Designing a minibinder against a Pseudomonas TIGR03757 family protein

Our target is a TIGR03757 family integrating conjugative element protein from Pseudomonas. The site is a mostly helical surface that mixes nonpolar side chains with glutamines and a glutamate.

Here is the target sequence: MLPSRTYCFRSKRSLLGFLGLVMAAQITLAHAETWVITDRNHPVQTSAHVRLILLDEQERLETKLSEGLPANQQQAITIMQQRLKSADAQRLQRDLALAQQNLVDAWSIGVTKVPAVVVDRTFVVYGEPNVLAAEQRIAQWRAAAHHQDEAGQGDIP

And here is the 65-residue binder we start from: MKEKILKLLKKGESKKAAKELIKEIKNSKKSKKTKILLQALAEVAETMSNEQLFFIILFRFFFKN

The binder meets the site mainly with its third and fourth helices. All structures here are predicted, and every effect comes from comparing computed interfaces, so nothing is measured. Each design is made from the best so far, which we call the reference, and compared with it. Mutations are always in the binder.

We begin with R60H/F63S, in helix 4. R60 forms a salt bridge with the target's E62, and F63 rests against its W107. Predicted affinity is lower, and the model cannot place the binder reliably. Histidine is shorter than arginine and mostly neutral, while serine offers tryptophan little surface, so either could be responsible.

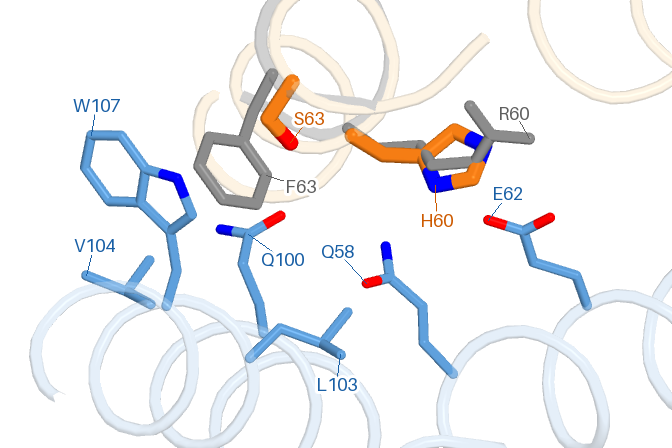
R60H/F63S laid onto the reference pose near the target's E62 and W107, with old side chains gray, new ones orange and target residues blue. Dashes in these pictures mark polar contacts in a single prediction; the text counts only contacts that most of the models share.

In helix 3 we have L37T/A40Q. L37 lies against the target's E62 and S66, and A40 against its I77 and M80. This pair is expected to hurt badly, and no dependable pose emerges. Threonine offers less nonpolar surface and glutamine may crowd the alanine's space, but we cannot separate the two effects.

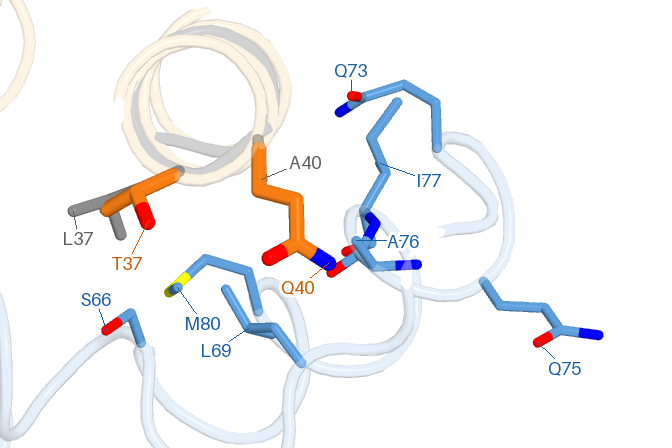
L37T/A40Q laid onto the reference pose, with the target's S66, L69, I77 and M80.

L37T/F63L changes the same leucine, along with the phenylalanine that touches the target's W107. Predicted affinity falls sharply, again with the binder's position uncertain. Two large losses now share L37T, which casts suspicion on it without isolating it.

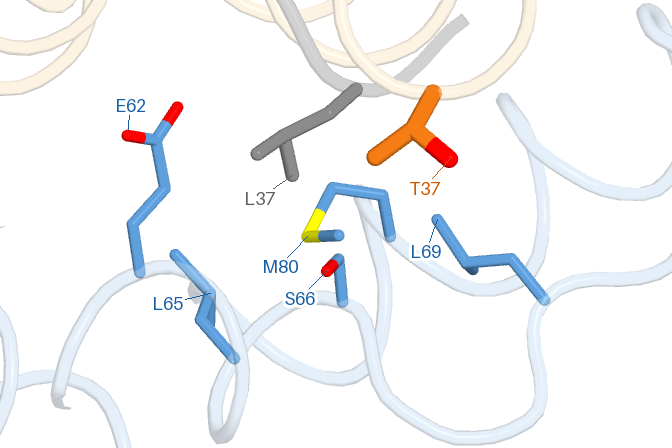
L37T beside the target's E62, L65, S66 and L69.

L41V alters a helix 3 leucine that contacts the target's L65 and M80. On its own, it is expected to hurt a great deal, and the model settles on no clear arrangement. Valine is nonpolar too, but it probably lacks the reach, and its branch next to the backbone suits a helix less well.

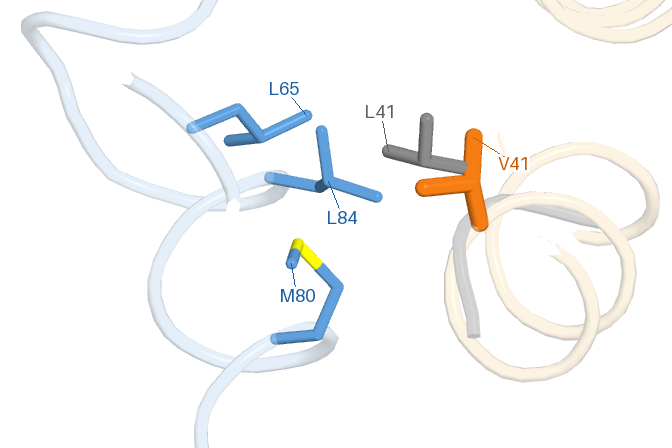
L41V with the target's L65, M80 and L84.

Q39T, also in helix 3, replaces a glutamine that leans on the target's Q73. Predicted affinity is higher, and this becomes the reference. Threonine touches the same Q73, so the contacts do not explain the gain.

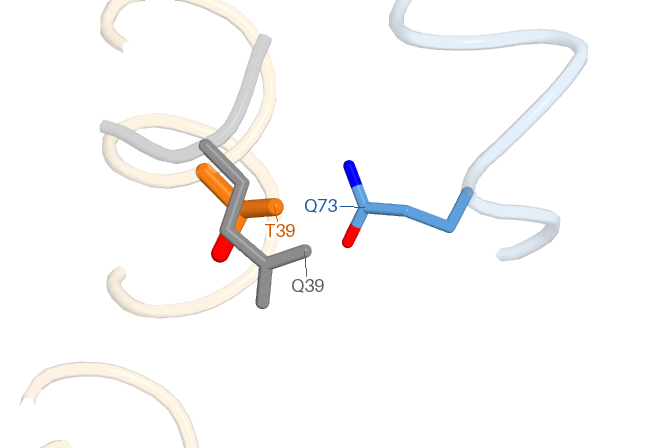
Q39T next to the target's Q73.

Now consider A40M/F59V. A40 sits among the target's A76, I77 and M80, while F59, in helix 4, meets its Q100 and V104. The predicted affinity is much lower, with no trustworthy pose to inspect. Methionine may overfill one spot, or valine may underfill the other.

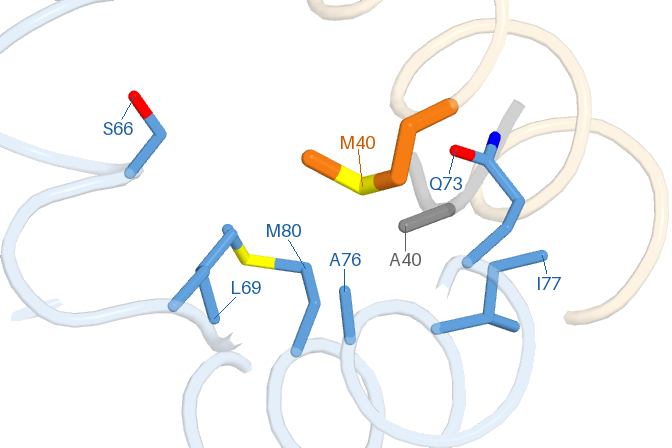
A40M among the target's A76, I77 and M80.

Q52E/F55L concerns two helix 4 residues with little hold on the target: Q52 has no lasting contact, and F55 only grazes the target's Q100. The pair is expected to help, so we carry both forward. E52 hydrogen-bonds to the target's Q93, while L55 makes no regular contact. Elsewhere, the binder's F63 picks up the target's L103, and its I56 lets go of Q100. The hydrogen bond is a plausible contributor, though neither mutation is tested alone.

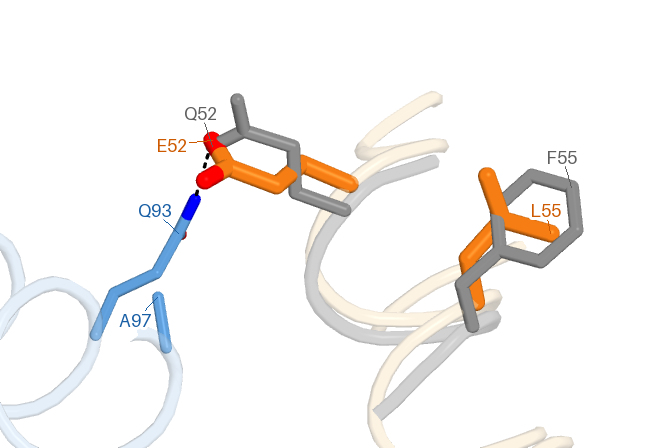
Q52E/F55L near the target's Q93 and A97.

With E52F/L53H we change that glutamate and its neighbor, a leucine now resting on the target's L84. Predicted affinity goes down. F52 finds no stable partner, and H53 just brushes the target's Q93. Other contacts rearrange: the binder's T34 gains a hydrogen bond to the target's E62, for example, while its M48 leaves L84. Giving up both the E52 hydrogen bond and the packing on L84 probably outweighs what is gained.

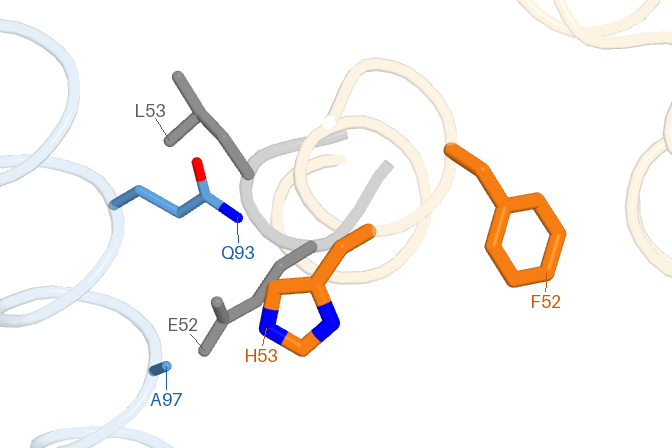
E52F/L53H near the target's Q93 and A97, with the old binder laid onto the new pose.

A40G takes the methyl group off the alanine that faces the target's A76, I77 and M80. The expected harm is large, and the binder has no well-defined placement. Glycine both removes packing and makes a helix floppier. Together with the glutamine and methionine designs, each of which carries a second mutation, this suggests a snug space suited to alanine.

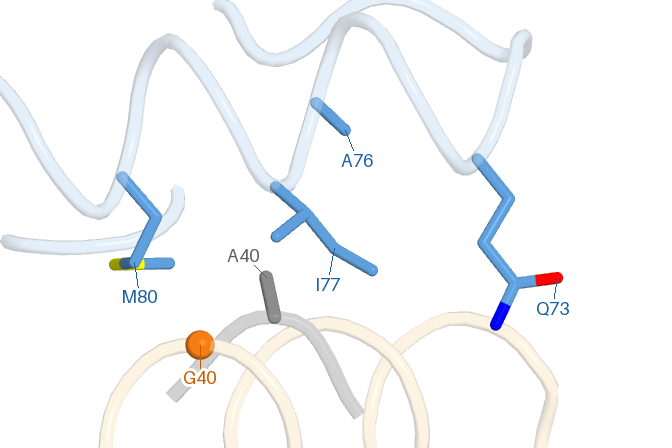
A40G facing the target's Q73, A76, I77 and M80.

Next comes I57V/K64L. I57, in helix 4, has no consistent target contact, and K64, in the loop that follows, only skims the target's Q58. Predicted affinity rises, giving us a new reference with both mutations. V57 still has no steady partner, but L64 nestles against the target's Q58, L103 and W107. The binder's F63 gives up L103, its L37 reaches the target's L69, and its I56 regains Q100, adding a backbone hydrogen bond. Covering a nonpolar patch with leucine is the likeliest explanation, although V57 may contribute.

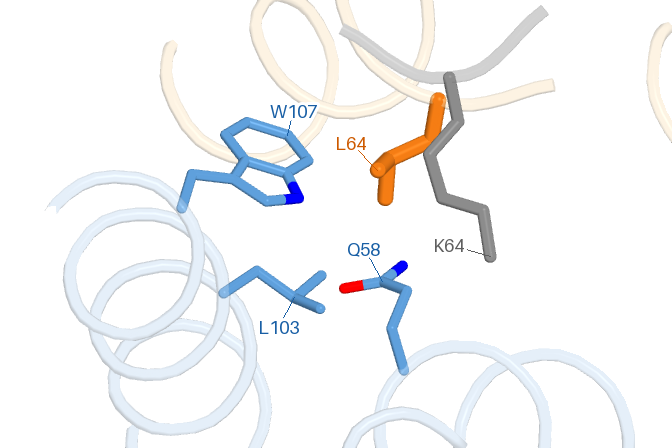
K64L with the target's Q58, L103 and W107.

R60L replaces the arginine that now touches the target's Q58 and still pairs with its E62. This is expected to hurt. Leucine contacts both residues but cannot form the salt bridge. The earlier histidine also lacks a dependable positive charge, so both results fit a preference for one here.

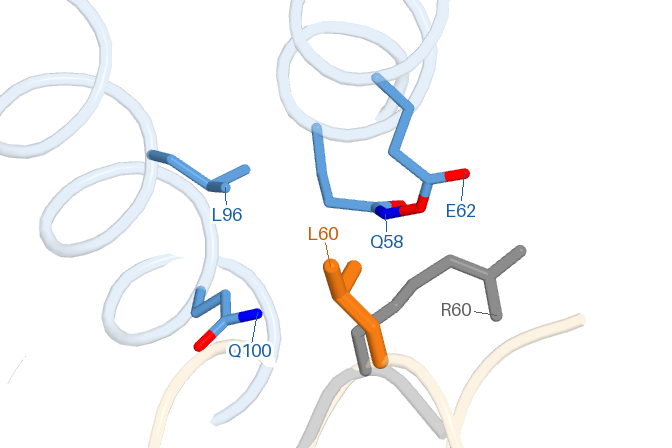
R60L near the target's Q58, E62, L96 and Q100.

F59L changes a ring that spans the target's Q100, V104 and W107 in this reference. Predicted affinity is lower. Leucine keeps only Q100, and the binder's R60 slips off the target's Q58. The position seems to need a broad side chain, which also fits the earlier design containing F59V.

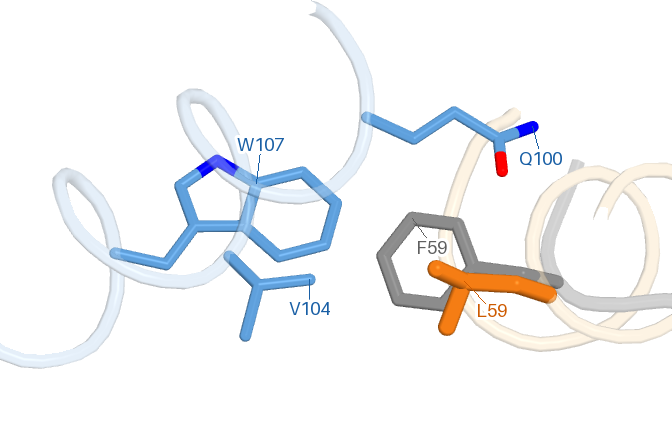
F59L with the target's Q100, V104 and W107.

L37I swaps in an isomer for the leucine lying on the target's E62, L65 and L69. We see a steep drop in predicted affinity. Isoleucine touches E62 and S66 but misses both target leucines. The binder's I36 also loses the target's A71 and its backbone hydrogen bond to Q73, and A40 loses I77. Like threonine, isoleucine branches next to the backbone, and that shape probably keeps this end of the helix from seating properly.

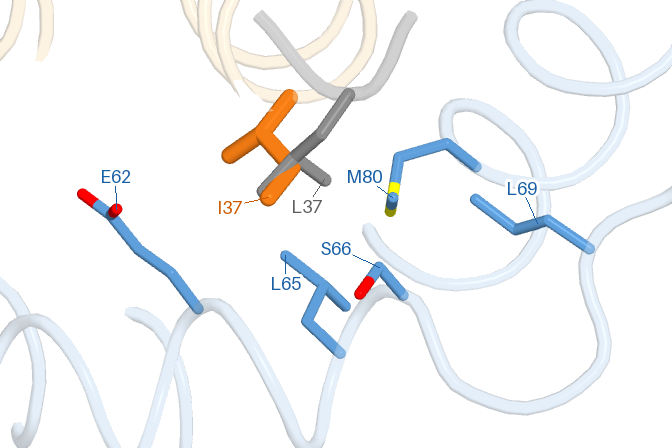
L37I beside the target's E62, L65, S66 and L69.

Further along helix 3 is V44T/M48T. V44 contacts the target's M80, Q81 and L84, and M48 also touches L84. These mutations are expected to hurt. T44 retains only L84, T48 has no persistent contact, and the binder's I36 and L37 change partners, losing the hydrogen bond to the target's Q73. Small polar side chains probably cover this nonpolar stretch poorly, though we cannot say which matters more.

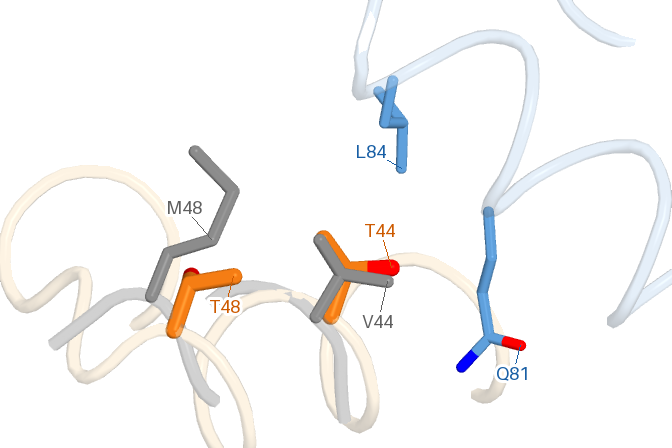
V44T/M48T near the target's Q81 and L84, with the old binder laid onto the new pose.

L41F/L53Y puts aromatic rings in place of two leucines, which touch the target's M80 and L84 respectively. Predicted affinity is far lower. The binder shifts: F41 now meets the target's L84 and L96, and Y53 hardly reaches its Q101. The binder's E43 gains a hydrogen bond to the target's Q81, but I36 loses its bond to Q73 and L37 leaves L65. The rings may be too bulky for the original fit, which with L41V would suggest a narrow size range at position 41.

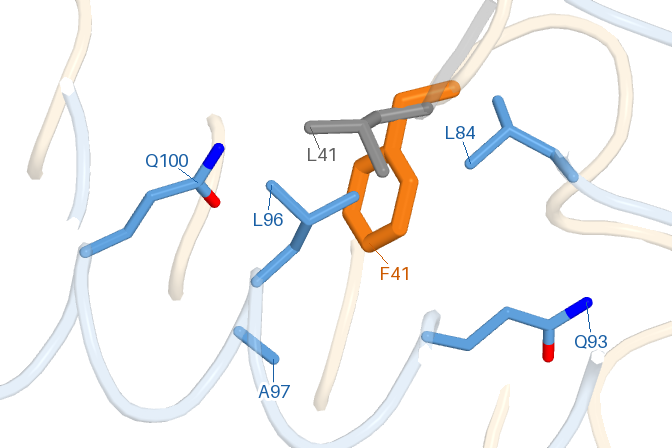
L41F near the target's L84 and L96, with the old binder laid onto the new pose.

E52Q/L53I revisits the glutamate bonded to the target's Q93 and the leucine on its L84. Predicted affinity is essentially unchanged, and we keep the reference. Q52 preserves the hydrogen bond and lies against the target's Q93 and A97, while I53 touches L84 and Q93. Apparently the charge is dispensable in this setting, and position 53 tolerates another aliphatic shape.

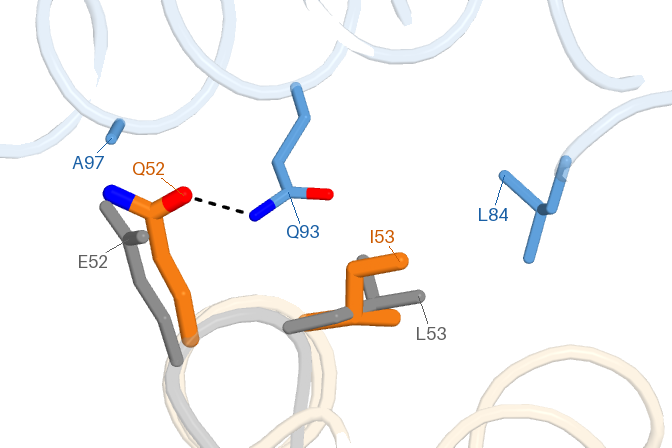
E52Q/L53I with the target's L84, Q93 and A97.

The best design overall is therefore Q39T/Q52E/F55L/I57V/K64L. Its predicted affinity is much higher than that of the start, and the model is confident about its interface.

Its sequence is: MKEKILKLLKKGESKKAAKELIKEIKNSKKSKKTKILLTALAEVAETMSNEELFLIVLFRFFFLN

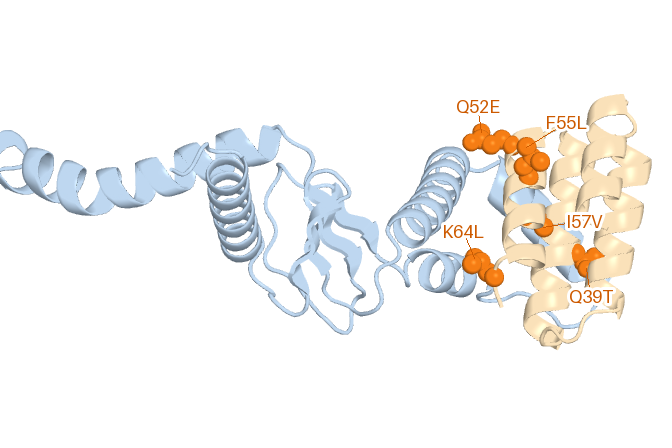
The final complex, with the target pale blue, the binder pale orange and the side chains that differ from the start as orange spheres.

So what does this target want? On binder helix 3, the predictions favor closely fitted nonpolar side chains: leucine at 37 against the target's L65 and L69, alanine at 40 against A76, I77 and M80, leucine at 41 on M80, and valine and methionine at 44 and 48 over L84. Threonine is preferred to glutamine at 39.

On helix 4 and the following loop, they favor a hydrogen-bond partner at 52 for the target's Q93, an aliphatic residue at 53 for L84, and arginine at 60 for E62. The binder's F59, F63 and L64 surround the target's W107, with the clearest evidence for the ring at 59. Its I36 and I56, never mutated, add packing and backbone hydrogen bonds.

The predictions argue against branching next to the backbone at 37 or 41, glycine at 40, a smaller side chain at 59 and an uncharged one at 60. Less certainly, since these mutations come in pairs, they also disfavor bulk at 40, rings at 41, 52 and 53, and threonines at 44 and 48.